The target is NinG: MKRITQREALDLGLTRFYTGKKCIHGHDSERYTLSGECVQCNNERARRQAKLRSEKMKAARMAREAA

The starting binder is an antibody Fv: VH: QVQLVQSGAEVKKPGSSVKVSCKASGGSFNNLYLGWVRQAPGQGLEWVGSVLLIRGTTNYARKFQGRVTITADKSSNIAYMELTSLRFEDTAVYYCARVFVSIDKETGKLIPKPIIVWGQGTTVTVSS VL: QSALTQPPSASGSPGQSVTISCTGTYNDVDFSSEYSWYQQHAGKVPKLMIFEHNPRLSGVPDRFSGSKSGNTASLTVSGLQAEDEADYYCSSTPVLLQQLVFGGGTKLTVL

Structure prediction before any mutation:
Amino acid sequence: MKRITQREALDLGLTRFYTGKKCIHGHDSERYTLSGECVQCNNERARRQAKLRSEKMKAARMAREAA
Amino acid sequence: QVQLVQSGAEVKKPGSSVKVSCKASGGSFNNLYLGWVRQAPGQGLEWVGSVLLIRGTTNYARKFQGRVTITADKSSNIAYMELTSLRFEDTAVYYCARVFVSIDKETGKLIPKPIIVWGQGTTVTVSS
Amino acid sequence: QSALTQPPSASGSPGQSVTISCTGTYNDVDFSSEYSWYQQHAGKVPKLMIFEHNPRLSGVPDRFSGSKSGNTASLTVSGLQAEDEADYYCSSTPVLLQQLVFGGGTKLTVL
């Protein structure tokens, strides 16, 4: 991937940039221009949140069925 | 970040034309991908078209093809949207917008994504 | 008319959670895998809240979250506050059209 700074991406109007450095969690990933967040970190957070919602909904269904 | 300031409200008759201006400041005009979005009273957002300023390349929504022209004057940092053959249904607030793009890996095409900056809007009323 | 379908309205009481859906129904066009969400208070210009499904724009409260499953993107507002009363629009871009498509909008009412 070609290295581009966040400032350059902002100036060019690009949705992502790549620093060439790993994030604090060890990902070699692009970053979102608008937040600076590592794309892979965000994807992992989204998966965790989706799993928690699914488990919460399953628990609520089981509680209603037991009543 | 760029700022977008639009021309004032307009009242037009059916069959006439309107030309809305959008002045950009605080950034590089040539780097902008500018979109135009409208919103009729009580209705949702609707894409009208865009211009990639560095190339002058325009892309118009099918609904407006043949009636809309998007242009720019780089010396003044002003973009324009002209809509012709106005109908009552064209009554809306018209926004210019800075759009960020991604590059489609398979085709190399620029894909407009989020709108980052909105102009304040220009109300166009089509009335007899 | 829109290839992105949203419920026309949603409501909740302060402190509750509300989820607004956005489902792609357009044929012959491969929607980008990335959806954005805009908030528009009455009489104001729209404001970007969520982009690329779930990242929040800097300054957006963390009680706003985005997600996607298949062709359905979702915006969840937890800990609902009176100021969250607004219209919410999803958006995505069919690659072949290279044009933004907006959902029809959802009016969120805080009871």

Numbering is sequential along each chain; binder residues carry VH or VL, and unprefixed residues belong to the target. The site includes a helix end and the loop after it, Leu10 to Arg16, together with loop residues Tyr32 and Leu34 and the helical Asn42. CDR-H3 pairs its backbone with Gly13 and Thr15, CDR-L2 lies against Tyr32, and both chains surround Leu34. All structures and outcomes here are computed rather than measured, with each effect judged by comparing predicted interfaces.

Round 1 makes the edit VH Phe100Leu in CDR-H3, where the phenylalanine rests against target Leu10, Gly13 and Leu34. The calculation favors the change, and it is carried forward. Leucine keeps Gly13 and Leu34 and trades Leu10 for Thr15, while VH Arg98 loses its hydrogen bond to the Asp11 backbone. A smaller aliphatic side chain probably fits between the target loops more easily than a rigid ring.

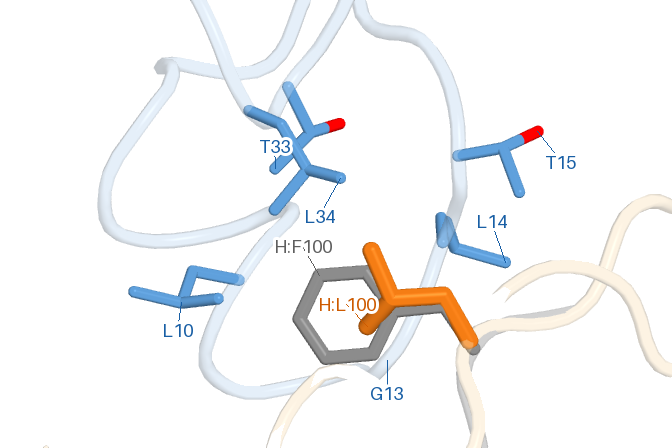
VH Phe100Leu beside target Leu10, Gly13, Thr15 and Leu34, with the old side chain gray, the new one orange and target residues blue. Each close-up shows one of several predicted models, with close polar atoms joined by dashes; the text goes by what most predictions agree on, which may be fewer bonds.

Round 2 tries VH Ser102Gly + VL Pro55Trp. The CDR-H3 serine only grazes Thr15, and the CDR-L2 proline lies against Tyr32. The modelled interface deteriorates sharply, and the pair is discarded. Tryptophan keeps Tyr32, reaches Glu37 and Arg45, and hydrogen-bonds to Asn42; VH Lys105 gains a salt bridge to Glu30, while VH Lys113 leaves Thr15. The added contacts do not explain the decline. Both edits increase backbone freedom and may loosen their loops, but their effects cannot be separated.

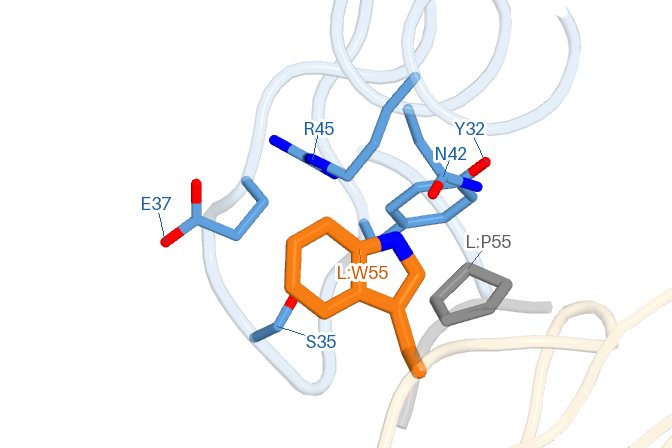
VL Pro55Trp with target Tyr32, Glu37, Asn42 and Arg45.

Round 3 changes the same proline over Tyr32 on its own, as VL Pro55Ala. This is computed to be unfavorable, so proline stays. Alanine still touches Tyr32, but a hydrogen bond from VH Asn31 to the Asp11 backbone disappears. A loss on the other chain suggests a small shift in how this design sits on the target.

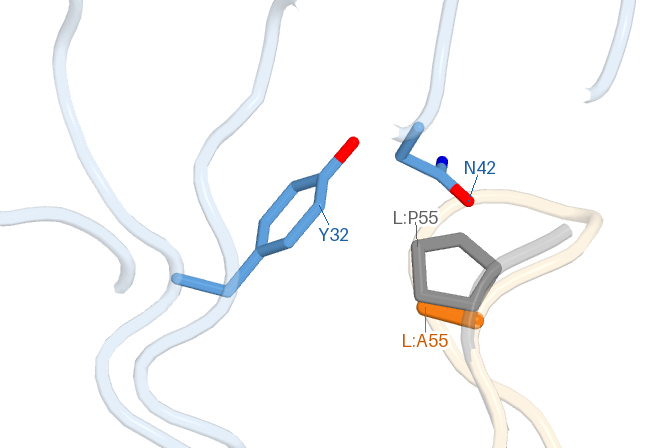
VL Pro55Ala with target Tyr32 and Asn42.

Round 4 combines VH Arg98Glu + VH Ile116Arg, at opposite ends of CDR-H3. The original arginine hydrogen-bonds to the Leu10 backbone, and the isoleucine touches Leu34. The pair is disfavored by the calculation and dropped. Glutamate hardly reaches Leu10, while the new arginine lies against Leu10 and Leu34. Glutamate cannot donate a hydrogen bond to a backbone carbonyl, and a charge beside Leu34 may also be costly, so either edit could contribute.

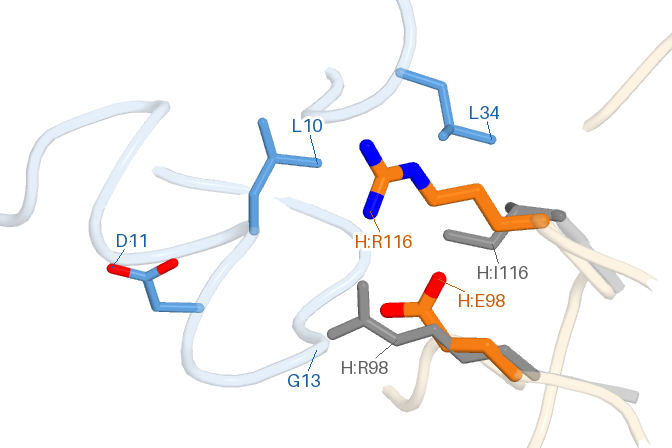
VH Arg98Glu + VH Ile116Arg with target Leu10, Asp11 and Leu34.

Round 5 introduces VH Val101Lys + VL Leu57Pro. The CDR-H3 valine pairs its backbone with Gly13 and Thr15, and the CDR-L2 leucine contacts Leu34. The modelled interface improves, and both edits join VH Phe100Leu in the best design so far.

Lysine preserves the backbone pairing and adds a hydrogen bond to the Leu12 backbone, and VH Arg98 regains Asp11. Proline stays against Leu34, while neighbouring VL Ser58 now bonds to that residue's backbone through both main chain and side chain. In exchange, VL Glu34 loses its salt bridge to Arg16, and VL Glu52 leaves Tyr32. Lysine plausibly suits the exposed carbonyls at the helix end, and proline may hold CDR-L2 in a useful shape, though neither edit can be credited alone.

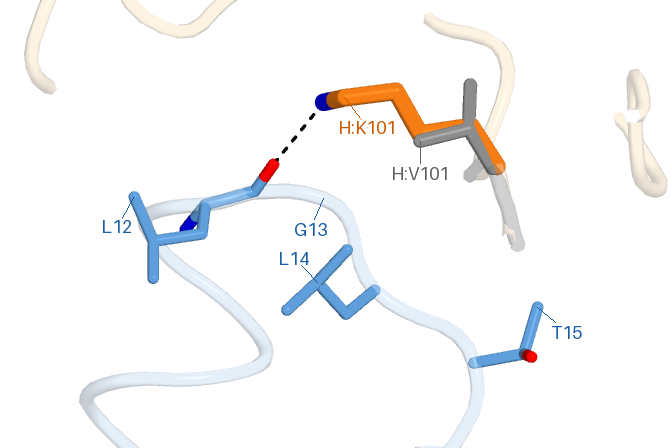
VH Val101Lys with target Leu12, Gly13, Leu14 and Thr15.

Round 6 tests VH Arg98Val + VL Phe51Tyr. The arginine bonds to the backbone of Leu10 and Asp11, while the framework phenylalanine sits against Tyr32 and Leu34. The calculation strongly disfavors the pair, and neither edit is kept. Valine makes no lasting target contact, whereas tyrosine retains the ring's partners. VH Lys113 leaves Thr15, although VH Lys101 gains Leu14 and VL Glu52 gains Thr15 and Tyr32. Losing the arginine's hydrogen bonds is one likely cost, and placing a hydroxyl near a hydrophobic patch may be another.

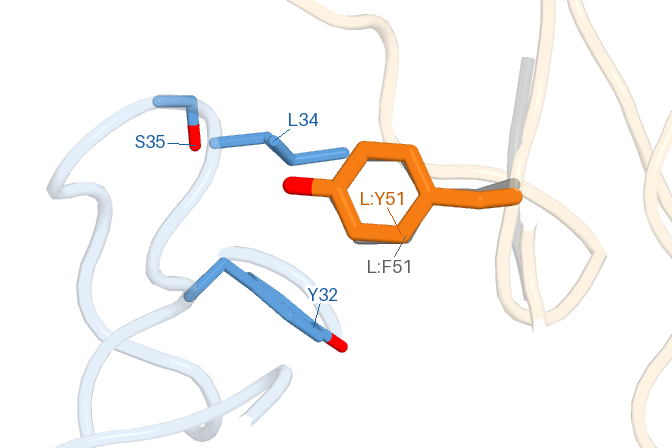
VL Phe51Tyr with target Tyr32, Leu34 and Ser35.

Round 7 makes VH Ile103Leu at a CDR-H3 position with no stable target contact. The modelled interface is essentially unchanged, and isoleucine stays. Leucine also fails to engage the target, which probably explains why exchanging these isomers matters so little.

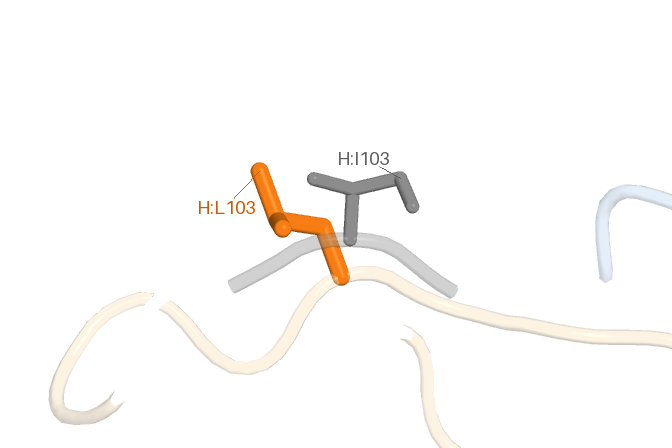
VH Ile103Leu, with no target residue near enough to be drawn.

Round 8 pairs VH Arg98Ala + VL Pro57Ile, replacing the arginine at Leu10 and Asp11 and the proline against Leu34. The result is computed to be unfavorable and is set aside. Alanine has no consistent contact with the target. Isoleucine still touches Leu34, but VL Ser58 loses its hydrogen bonds there; VH Lys113 also leaves Thr15, while VL Glu52 regains Tyr32. This fits the idea that proline positions its neighbour, although removing the arginine could also account for the decline.

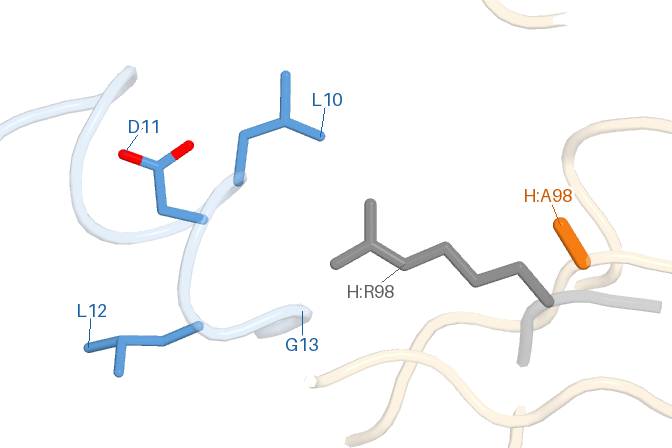
VH Arg98Ala with target Leu10, Asp11, Leu12 and Gly13.

Round 9 applies VL Pro55Ala to the best design so far, in which this proline touches both Tyr32 and Asn42. The calculation is indifferent, and proline is retained. Alanine contacts only Tyr32, which VL Glu52 now also touches, and VL Pro57 slips away from Leu34. The same edit is disfavored in round 3, so its effect depends on context. Perhaps the round 5 edits make the pose less reliant on this proline.

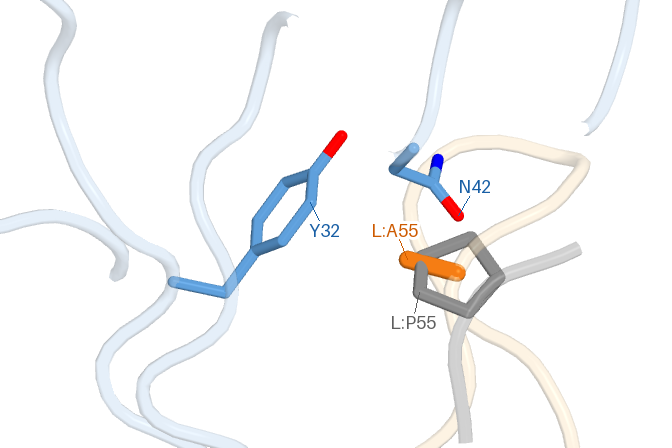
VL Pro55Ala beside target Tyr32 and Asn42.

Round 10 changes adjacent residues with VH Leu100His + VH Lys101Ser. Leucine contacts Gly13, Thr15 and Leu34, while lysine bonds to the backbone of Leu12, Gly13 and Thr15. A large deterioration of the modelled interface follows, and both edits are dropped. Histidine loses Thr15, serine keeps only the backbone bond to Gly13, and VL Pro57 leaves Leu34. A polar ring next to a short side chain seems to hold CDR-H3 less closely against the target loop, though the share of each is unknown.

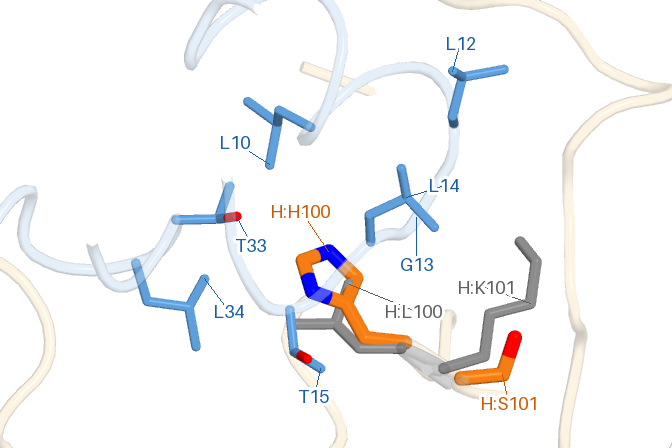
VH Leu100His + VH Lys101Ser with target Leu12, Gly13, Thr15 and Leu34.

Round 11 moves to CDR-H1 with VH Ser28Leu, where serine has no persistent target contact. The edit is computed to be neutral and is not adopted. Leucine finds no partner either, so the added hydrophobic surface probably remains outside the interface.

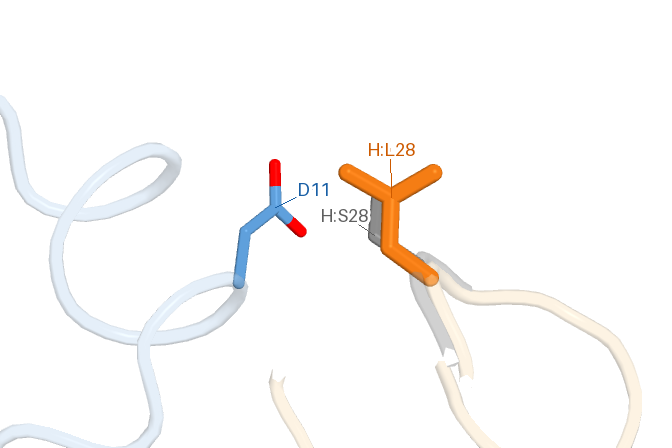
VH Ser28Leu with target Asp11.

Round 12 tries VH Gly27Asn + VH Leu100Met. The CDR-H1 glycine does not engage the target, while the leucine lies against Gly13, Thr15 and Leu34. The modelled interface holds about level, and the best design so far stands. Asparagine bonds to the Asp11 backbone, and methionine keeps leucine's partners and adds Thr33, but VL Pro57 loses Leu34. Another nonaromatic, hydrophobic side chain appears acceptable here, although the edits could be offsetting each other.

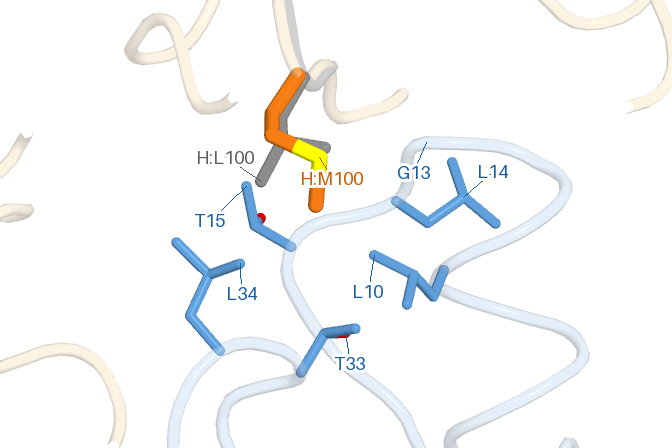
VH Leu100Met with target Gly13, Thr15, Thr33 and Leu34.

Round 13 makes VH Asn31Ser in CDR-H1, where asparagine rests on Leu12. The calculation shows no clear preference, so asparagine remains. Serine gives up that contact and hydrogen-bonds to the Asp11 backbone, apparently an even trade.

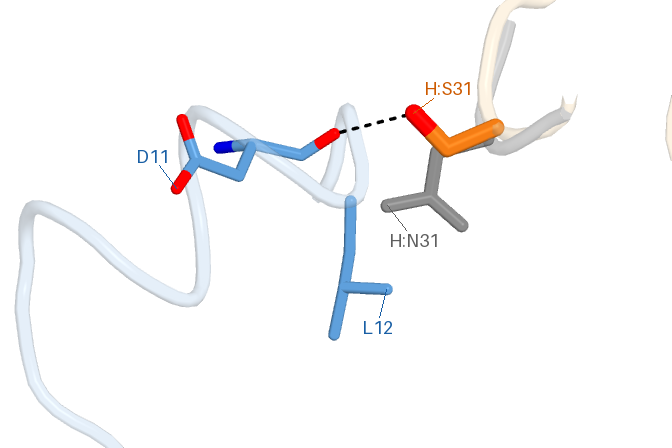
VH Asn31Ser with target Asp11 and Leu12.

Round 14 tests VH Ile116Arg alone, replacing the isoleucine against Leu34. It is computed to be highly unfavorable and is rejected. The variant cannot be placed reliably on the target, so no new contacts can be described. A long, charged side chain probably suits the hydrophobic surroundings of Leu34 poorly. The milder decline in round 4 might reflect charge compensation by VH Glu98, but the designs differ elsewhere too.

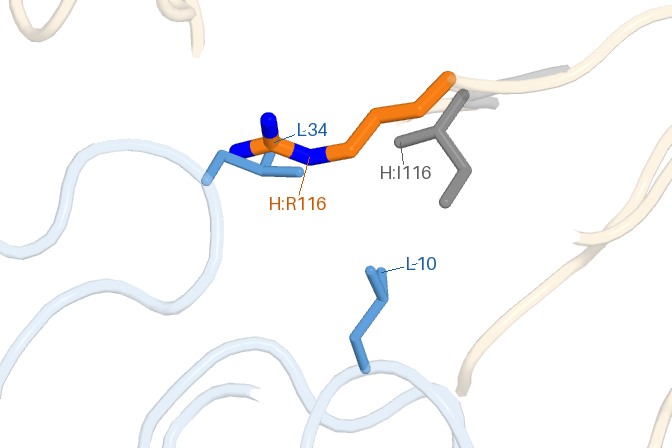
VH Ile116Arg laid onto the earlier design's pose, with target Leu10 and Leu34.

Round 15 combines VL Phe51Tyr + VL Ser58Tyr. The phenylalanine contacts Tyr32 and Leu34, and the serine bonds to the Leu34 backbone through its main chain and hydroxyl. The pair is strongly disfavored by the calculation and discarded. VL Tyr58 keeps only the main-chain bond, while VL Tyr51 retains its packing and gains its own bond to the Leu34 backbone. VL Glu52 adds contacts with Thr15 and Tyr32. Losing the serine hydroxyl or crowding the loop may outweigh these gains. Both variants containing VL Tyr51 fare badly, but neither isolates it.

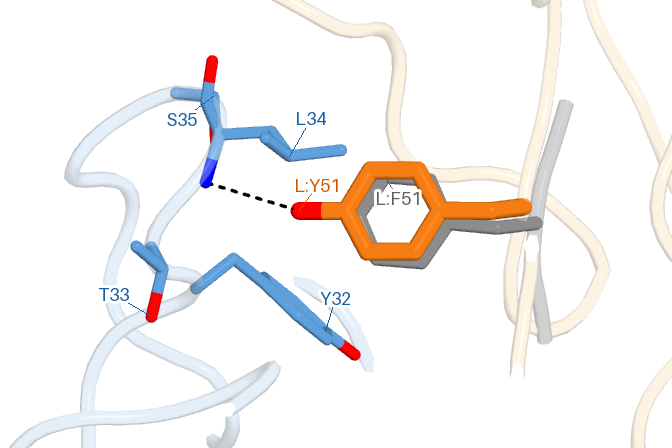
VL Phe51Tyr with target Tyr32, Thr33, Leu34 and Ser35.

Round 16 introduces VH Ile116Leu + VL Ser58Thr. The isoleucine touches Leu34, and the serine bonds to its backbone. The computed effect is negligible, and the pair is not carried forward. Both replacements reproduce the earlier contacts, presumably because leucine remains hydrophobic and threonine still offers a hydroxyl close to the main chain.

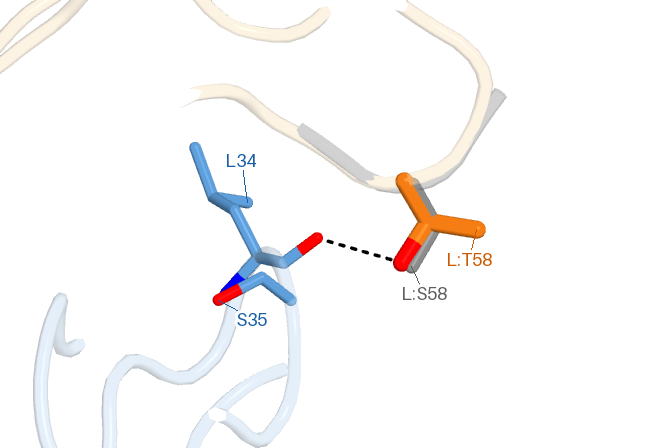
VL Ser58Thr with target Leu34 and Ser35.

Round 17 makes VH Lys101Ile. The lysine pairs its backbone with Gly13 and Thr15 and extends its side chain to the Leu12 backbone. The modelled interface deteriorates, so lysine stays. Isoleucine preserves the pairing but cannot bond to Leu12; VH Lys113 also leaves Thr15, and VL Pro57 leaves Leu34. This single edit shows that the lysine side chain matters to the prediction, most likely through its hydrogen bond at the helix end.

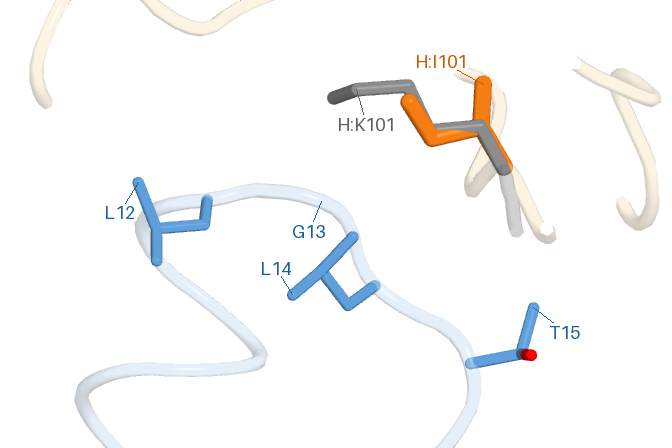
VH Lys101Ile with target Leu12, Gly13, Leu14 and Thr15.

Round 18 tries VH Ser28Tyr at the CDR-H1 serine that lacks a regular target partner. The calculation neither favors nor disfavors it, and serine is kept. Like leucine before it, tyrosine forms no lasting contact, suggesting that this position lies beyond the working interface.

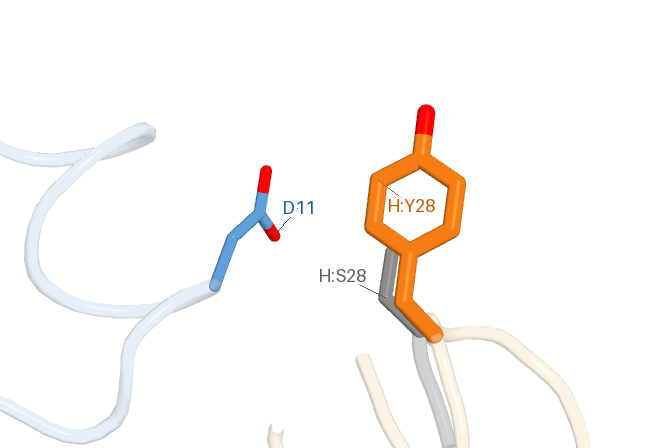
VH Ser28Tyr with target Asp11.

The best design overall comes from round 5 and carries VH Phe100Leu + VH Val101Lys + VL Leu57Pro. The calculation favors it over the start by a large margin, although confidence in its predicted interface is moderate.

Its sequence is: VH: QVQLVQSGAEVKKPGSSVKVSCKASGGSFNNLYLGWVRQAPGQGLEWVGSVLLIRGTTNYARKFQGRVTITADKSSNIAYMELTSLRFEDTAVYYCARVLKSIDKETGKLIPKPIIVWGQGTTVTVSS VL: QSALTQPPSASGSPGQSVTISCTGTYNDVDFSSEYSWYQQHAGKVPKLMIFEHNPRPSGVPDRFSGSKSGNTASLTVSGLQAEDEADYYCSSTPVLLQQLVFGGGTKLTVL

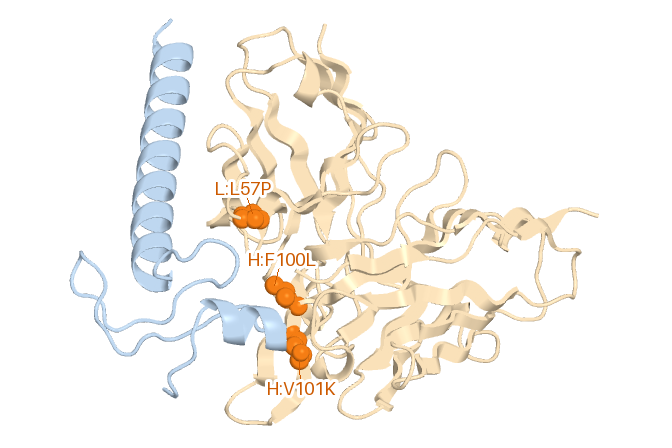
The whole final complex, with the target pale blue, the binder pale orange and side chains that differ from the start as orange spheres.

Against NinG, the predictions favor a binder that hydrogen-bonds to exposed target backbone and encloses Leu34 in hydrophobic side chains. At the helix end, Leu10 to Leu12, they favor the long, positively charged donors VH Arg98 and VH Lys101, with the latter's backbone paired to Gly13 and Thr15. Around Leu34 and Tyr32, they favor leucine at VH 100 and isoleucine at VH 116, alongside VL Phe51, VL Pro57 and a small hydroxyl residue at VL 58. Methionine at VH 100 and leucine at VH 116 appear tolerated. The best design also retains VL Pro55 against Tyr32, the VL Glu52 salt bridge to Arg16 and the VL Asn54 hydrogen bond to Asn42.

The predictions argue against arginine at VH 116, phenylalanine at VH 100 and isoleucine at VH 101. On the weaker evidence of paired edits, they also discourage removing VH Arg98, placing histidine at VH 100, or adding bulk at VL 51, 55 or 58. The edits tried at VH 28, 31 and 103 make little difference, and extra contacts alone do not ensure a better modelled interface.